Scientist: An arginine stands out on one helix of this target, next to a stretch of leucine, isoleucine and phenylalanine side chains. The protein is cystathionine beta-lyase from Vibrio, possibly just one domain, and the binder is a nanobody.

Target sequence: MGRNWIFAEQKGREMRLDAEANAFKDSAPVAVTPPFFSHDATLQSYFNKGWKSVSLCEIRLHIGLTHIDEEQDLLSKIRRFRECLSQSLR

Starting nanobody: QVQLVETGGGLVQPGGSLKLSCAASGSISSFSFVGWYRQAPGKQRELVATMSSDGNTASEDSVKGRFTISRDNAKNTVYLQMNSLKPEDTAVYYCNALRILRGLADYWGQGTQVTVSS

How do they meet?

Colleague: Every structure and outcome here is a computed prediction, with no assay behind it. Numbering runs sequentially along each chain, without an antibody scheme. That arginine, the target's R82, forms a salt bridge with the binder's D106 and hydrogen bonds with its Y37 and N96. The binder's F33, L47, T50, A58 and I100 cover the target's hydrophobic stretch: L61, L65, L74, L75, I78 and F81. Each trial is compared with the parent sequence, the best design up to that point.

Scientist: The first trial pairs T50K in CDR2 with I100L in CDR3. What happens?

Colleague: Predicted affinity falls sharply, and the complex can no longer be modelled reliably. In the parent sequence, T50 rests against the target's L74 and I78, and I100 against its L61, L65 and F81. Lysine may suit such greasy surroundings poorly, but either replacement could be responsible.

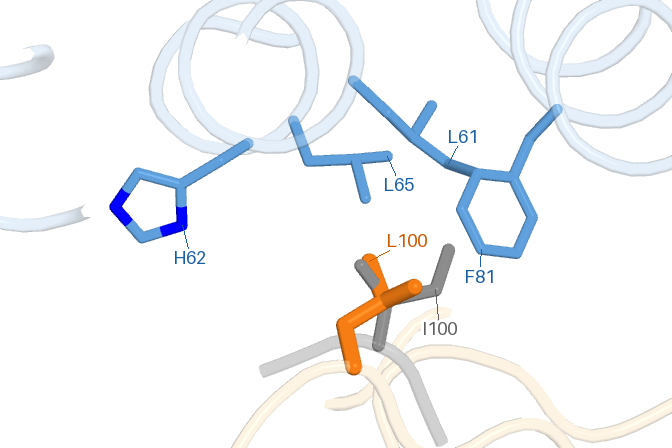
I100L near the target's L61, L65 and F81, with the old side chain gray, the new one orange and target residues blue. Throughout, dashed lines are the polar contacts of just the one model drawn; the discussion ignores those that don't recur across predictions.

Scientist: And G103E, in CDR3?

Colleague: Predicted affinity rises greatly, so this becomes the parent sequence. Glycine has no lasting contact, and glutamate only grazes the target's R13, but the backbone of the binder's L101 and R102 now hydrogen bonds to that arginine. Replacing a flexible glycine may steady the loop in a useful shape.

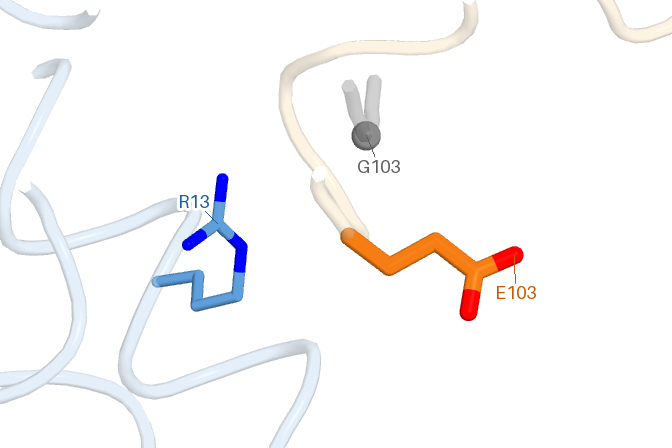
G103E beside the target's R13.

Scientist: What about L98W with R102N, both in that loop?

Colleague: There is a large fall in predicted affinity, with no trustworthy binding arrangement. Before, L98 lies against the target's F81, while R102 reaches its Q10, R13 and E14. Tryptophan could crowd the interface, or asparagine could be too short; this trial cannot separate them.

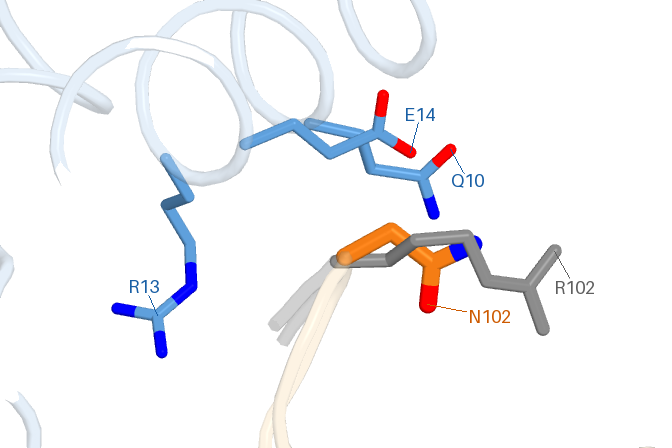
R102N with the target's Q10, R13 and E14.

Scientist: Then R102S on its own?

Colleague: Predicted affinity decreases. Serine keeps the contact with the target's Q10 and the backbone bond to R13, but loses E14. That loss may outweigh a new backbone bond from the binder's L47 to the target's R79.

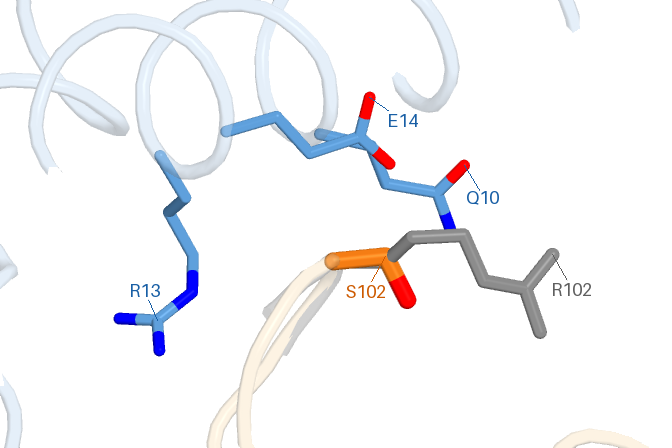
R102S with the target's Q10, R13 and E14.

Scientist: How does F33S in CDR1 fare alongside S52T in CDR2?

Colleague: Predicted affinity increases, and both are carried forward. Serine gives up phenylalanine's contacts with the target's L65 and L74 and only brushes I78. Threonine, with its extra methyl group, picks up L74. The binder's N56 and I100 also gain the target's I68 and H62, respectively, though R102 loses its backbone bond. Removing the ring may let the surfaces settle differently, but the credit belongs to the pair.

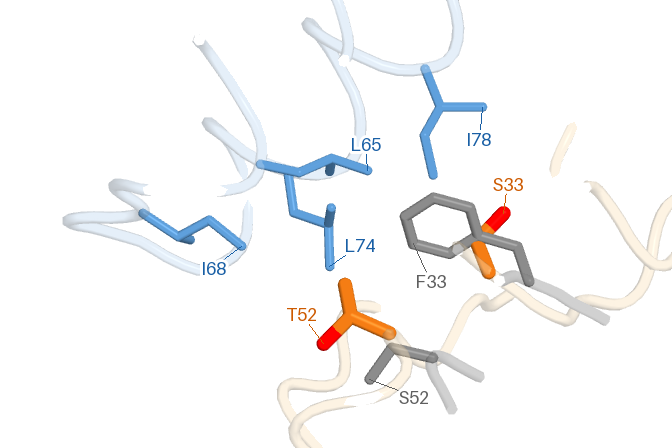
F33S and S52T among the target's L65, I68, L74 and I78.

Scientist: What does D106S do, late in CDR3?

Colleague: It brings a steep fall in predicted affinity. Serine still hydrogen bonds to the target's R82, but the salt bridge is gone, as are the bonds from the binder's Y37 and N96. New hydrophobic contacts elsewhere in the loop do not compensate. The aspartate's charge probably holds the arginine where its other partners can reach it.

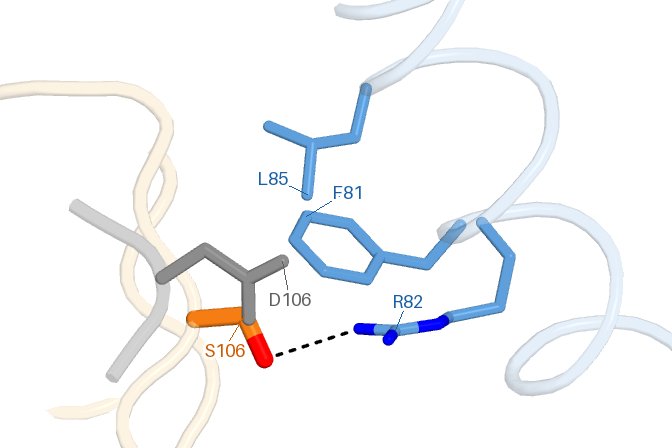
D106S near the target's F81, R82 and L85.

Scientist: And N56S in CDR2?

Colleague: Predicted affinity is essentially unchanged, so the parent sequence stays. Asparagine leans on the target's I68, whereas serine only skims I68 and L74. That contact seems to contribute little.

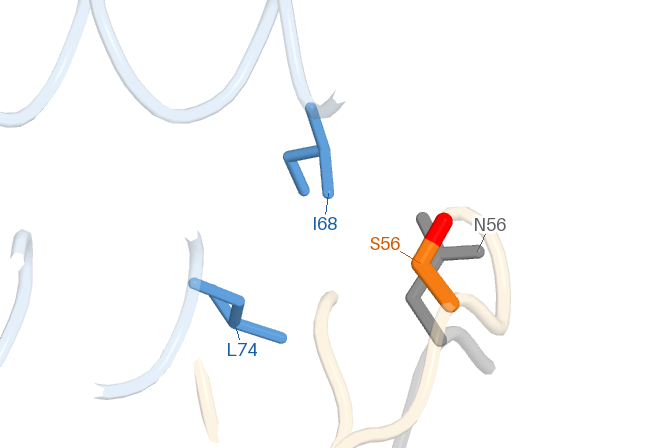
N56S beside the target's I68 and L74.

Scientist: Suppose S59K in CDR2 comes with I100Y?

Colleague: Predicted affinity holds about level, and neither is kept. Position 59 is marginal to the interface with either side chain. Tyrosine retains isoleucine's contacts with the target's R13, L61 and H62, reaches L17 and L65, and hydrogen bonds to H62. The extra contacts bring the pair no net benefit.

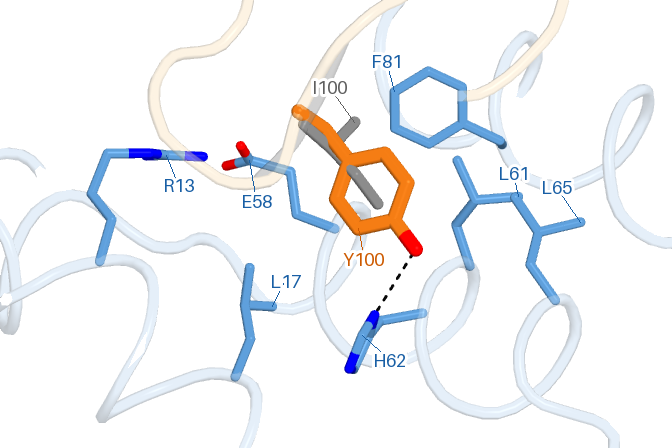
I100Y among the target's R13, L17, L61, H62 and L65.

Scientist: What about I100W alone?

Colleague: Predicted affinity decreases dramatically. Tryptophan keeps the target's R13 and L61 but trades H62 for L65, and the binder's N56 comes away from the target's I68, although R102 regains its backbone bond. The broader double ring may shift the binder, but the contacts do not fully explain so large a loss.

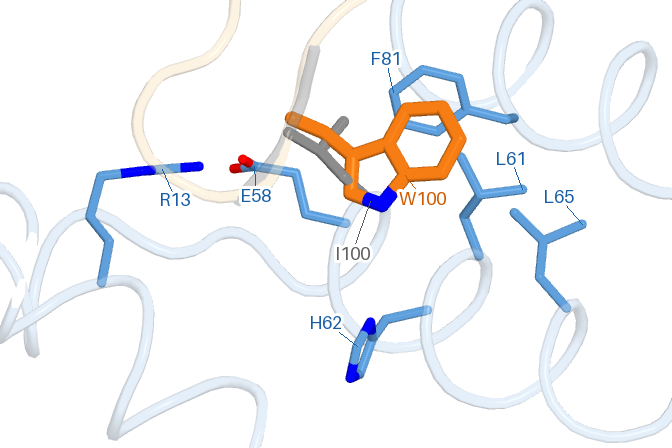
I100W with the target's R13, L61, H62 and L65.

Scientist: What comes of L98F with D106W?

Colleague: Predicted affinity falls a long way. Phenylalanine adds the target's L61 and I78 to leucine's contact with F81, and tryptophan lies against F81 and R82. However, the salt bridge to R82 disappears, along with the hydrogen bond from the binder's N96. Aromatic contact appears a poor substitute for that charge pairing.

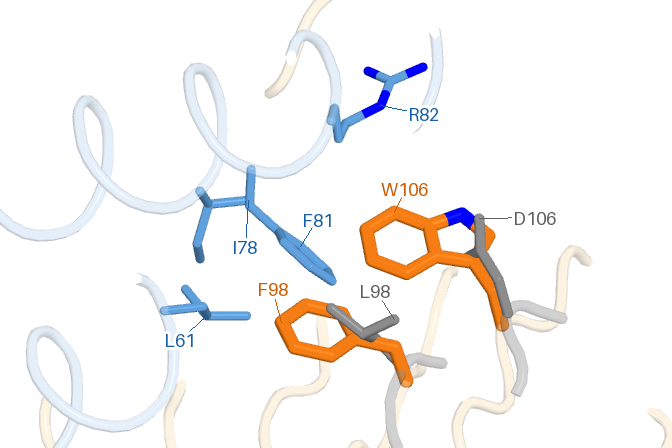
L98F and D106W near the target's L61, I78, F81 and R82.

Scientist: And L98I with D106V?

Colleague: The decrease in predicted affinity is again large. Isoleucine meets the target's F81 as leucine does, while valine contacts L85 instead of R82. The binder's Y37 and N96 lose their bonds to that arginine too. Given D106S, the missing aspartate is the likeliest cause.

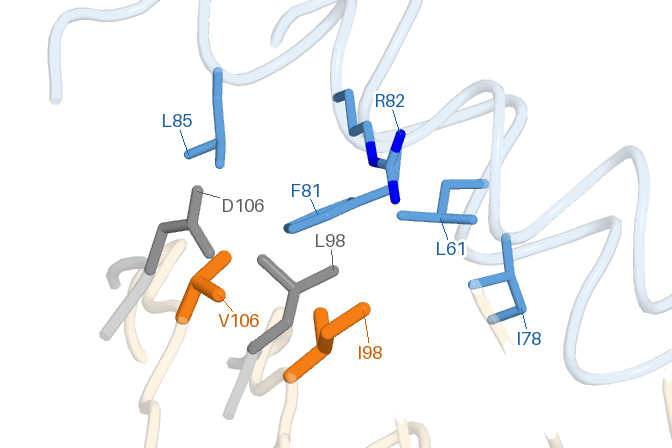
L98I and D106V near the target's F81, R82 and L85.

Scientist: How about R102P?

Colleague: Predicted affinity hardly moves, and arginine stays. In this parent sequence R102 has a salt bridge with the target's E14. Proline loses it but keeps Q10 and makes a backbone bond to R13, while the binder's L101 exchanges its own backbone bond for close contact with the target's R13, E14 and L17. Proline's rigidity may allow a compensation that serine does not.

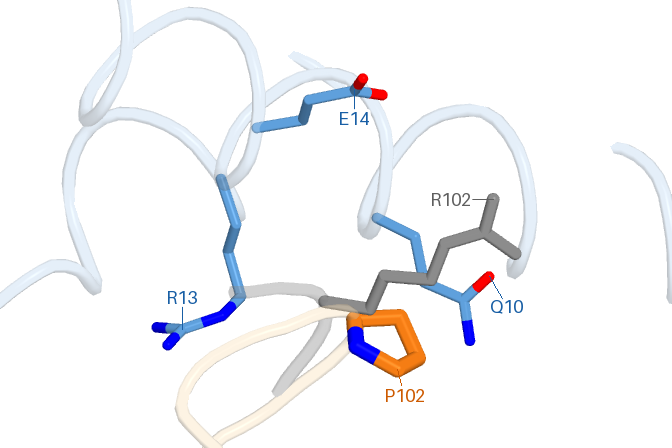
R102P with the target's Q10, R13 and E14.

Scientist: What happens with S33V in CDR1 and R99G in CDR3?

Colleague: Predicted affinity rises, and the pair enters the parent sequence. Valine fits against the target's L65 and I78, where serine only brushes I78. Position 99 has no stable contact before or after, yet the binder's I100 gains the target's E58, and R102 recovers its backbone bond to R13. Valine may fill a small hydrophobic gap and glycine may relax the loop; their shares are unknown.

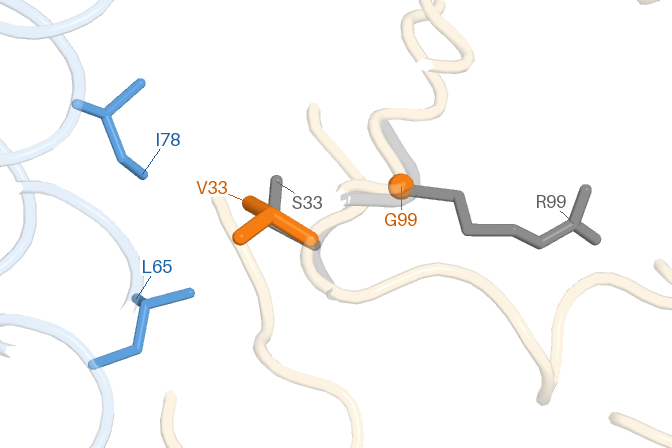
S33V and R99G, with the target's L65 and I78.

Scientist: And N96K, just before CDR3's central stretch?

Colleague: Predicted affinity falls heavily. Asparagine's hydrogen bond to the target's R82 gives way to a positive charge right beside it. Repulsion probably displaces the binder, since its V33 loses the target's L65 and its I100 loses E58 and L61.

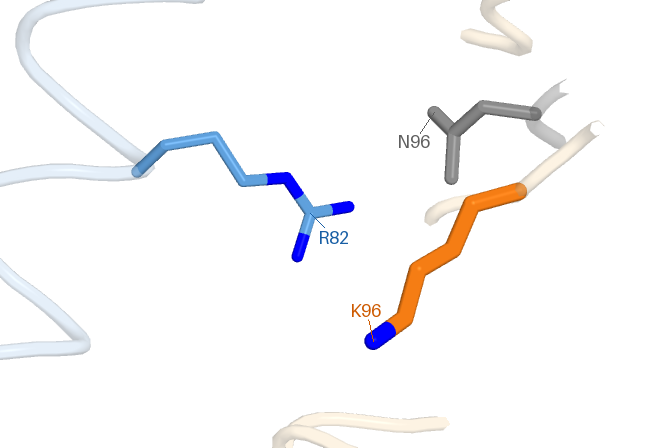
N96K beside the target's R82.

Scientist: What about T52Y together with N96Q?

Colleague: This pair shows a decrease in predicted affinity. Tyrosine adds the target's L65 to threonine's contact with L74, but glutamine only grazes R82, without asparagine's hydrogen bond. Its extra length may misplace the amide, although tyrosine could also be at fault.

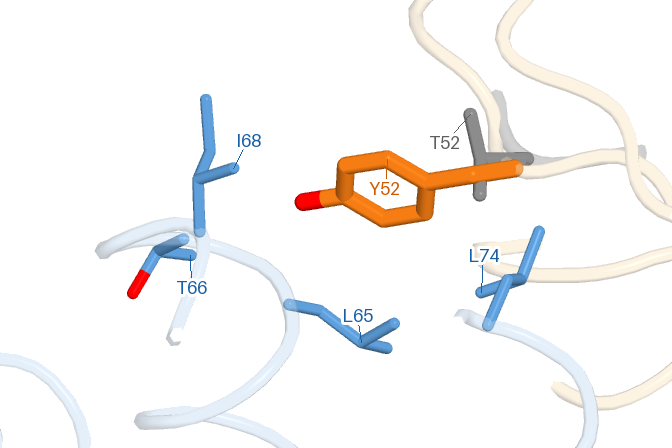
T52Y among the target's L65, I68 and L74.

Scientist: And A58N in CDR2, combined with I100Y?

Colleague: Predicted affinity stays much the same, so neither is adopted. Asparagine keeps alanine's contacts with the target's L74 and L75 but drops E71. Tyrosine again adds the target's L17, L65 and a hydrogen bond to H62. Those gains may be offset by losing the salt bridge from the binder's E60 to the target's R79, and the backbone bond from L101 to R13.

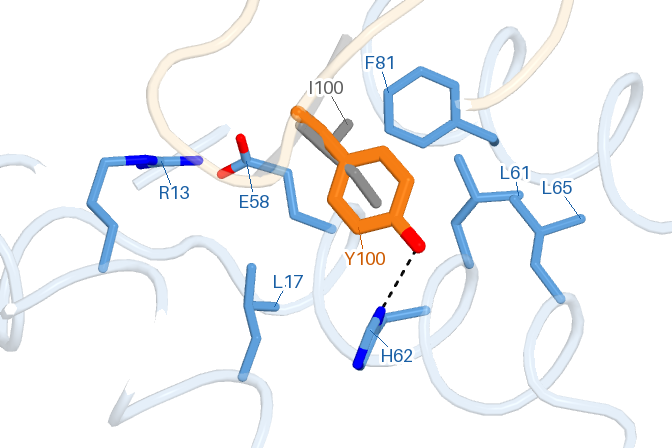
I100Y among the target's L17, E58, L61, H62 and L65.

Scientist: How does A58Q do with L104W in CDR3?

Colleague: Predicted affinity decreases. Glutamine trades the target's E71 for D73 and hydrogen bonds to the backbone of L74 and L75. Tryptophan keeps leucine's contact with the target's E58 and adds L85. The binder's R102 loses its backbone bond to R13, so added bulk may disturb the loop, but the cause is uncertain.

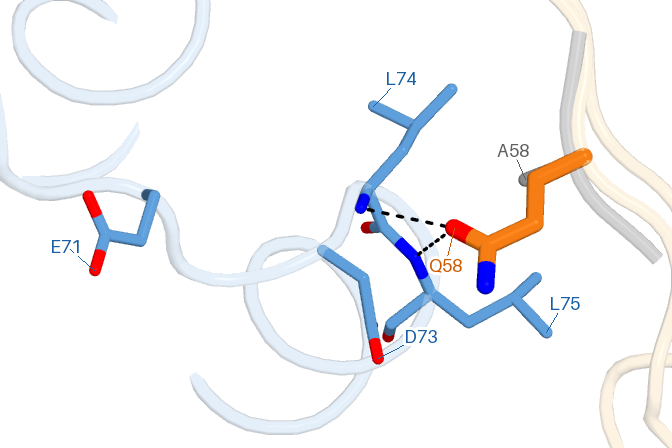
A58Q with the target's E71, D73, L74 and L75.

Scientist: What does N96S give?

Colleague: No real change in predicted affinity, and asparagine remains. Serine preserves the hydrogen bond to the target's R82. Set beside lysine and glutamine, this suggests the position suits a short, neutral, polar side chain.

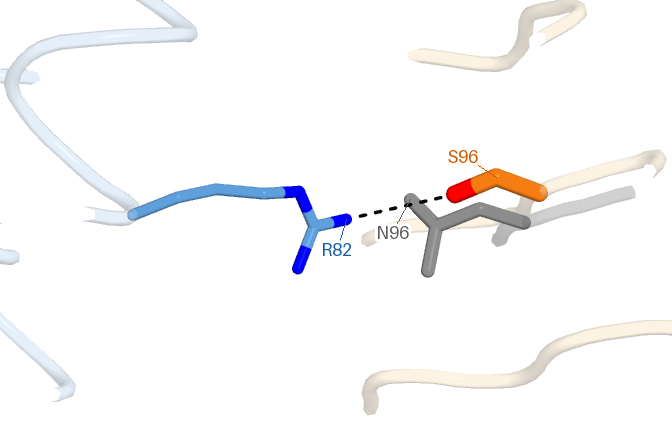
N96S beside the target's R82.

Scientist: And T50A with E103Y?

Colleague: Predicted affinity is about even, and the parent sequence stands. Alanine loosens threonine's hold on the target's L74 and I78, and the binder's E60 loses its salt bridge to R79. Tyrosine, like glutamate, only skims the target's R13. This hints that the benefit at position 103 comes more from replacing glycine than from adding charge.

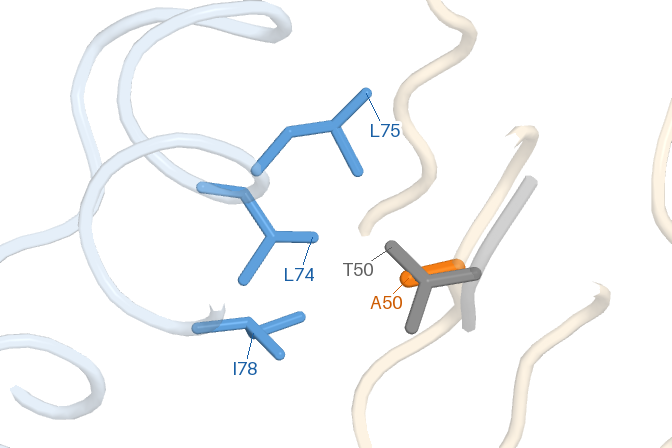
T50A near the target's L74, L75 and I78.

Scientist: Which design comes out best overall?

Colleague: The one carrying F33V, S52T, R99G and G103E relative to the start. Its predicted affinity is far higher, and its interface is modelled with confidence.

Final nanobody: QVQLVETGGGLVQPGGSLKLSCAASGSISSFSVVGWYRQAPGKQRELVATMTSDGNTASEDSVKGRFTISRDNAKNTVYLQMNSLKPEDTAVYYCNALGILRELADYWGQGTQVTVSS

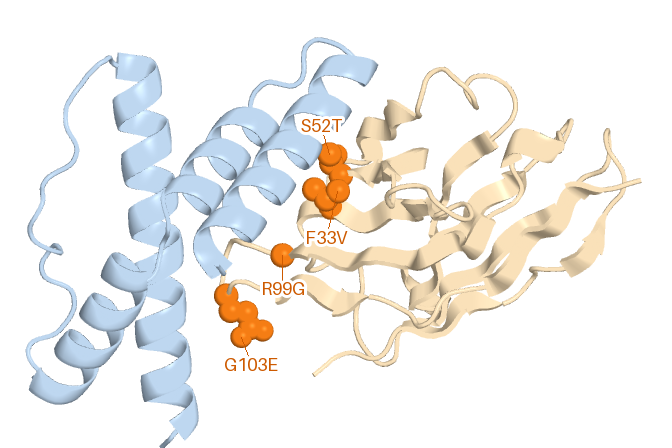
The whole final complex, with the target pale blue, the binder pale orange and side chains that differ from the start as orange spheres.

Scientist: So what does this target want from a binder?

Colleague: Above all, the predictions favor satisfying the target's R82, with aspartate at binder position 106, asparagine or serine at 96, and Y37 alongside. Over the target's L65, L74, L75 and I78, they favor compact side chains such as the binder's V33, T50, T52 and A58. In CDR3, they favor leucine at 98 against the target's F81, and isoleucine at 100 against its L61 and H62, with tyrosine apparently tolerated. They also favor a loop whose backbone bonds to the target's R13, with something other than glycine at 103 and arginine or proline at 102.

The things to avoid are removing the charge at binder position 106, placing lysine beside the target's R82, and putting tryptophan at 100. Bulkier side chains often add contacts here without raising predicted affinity.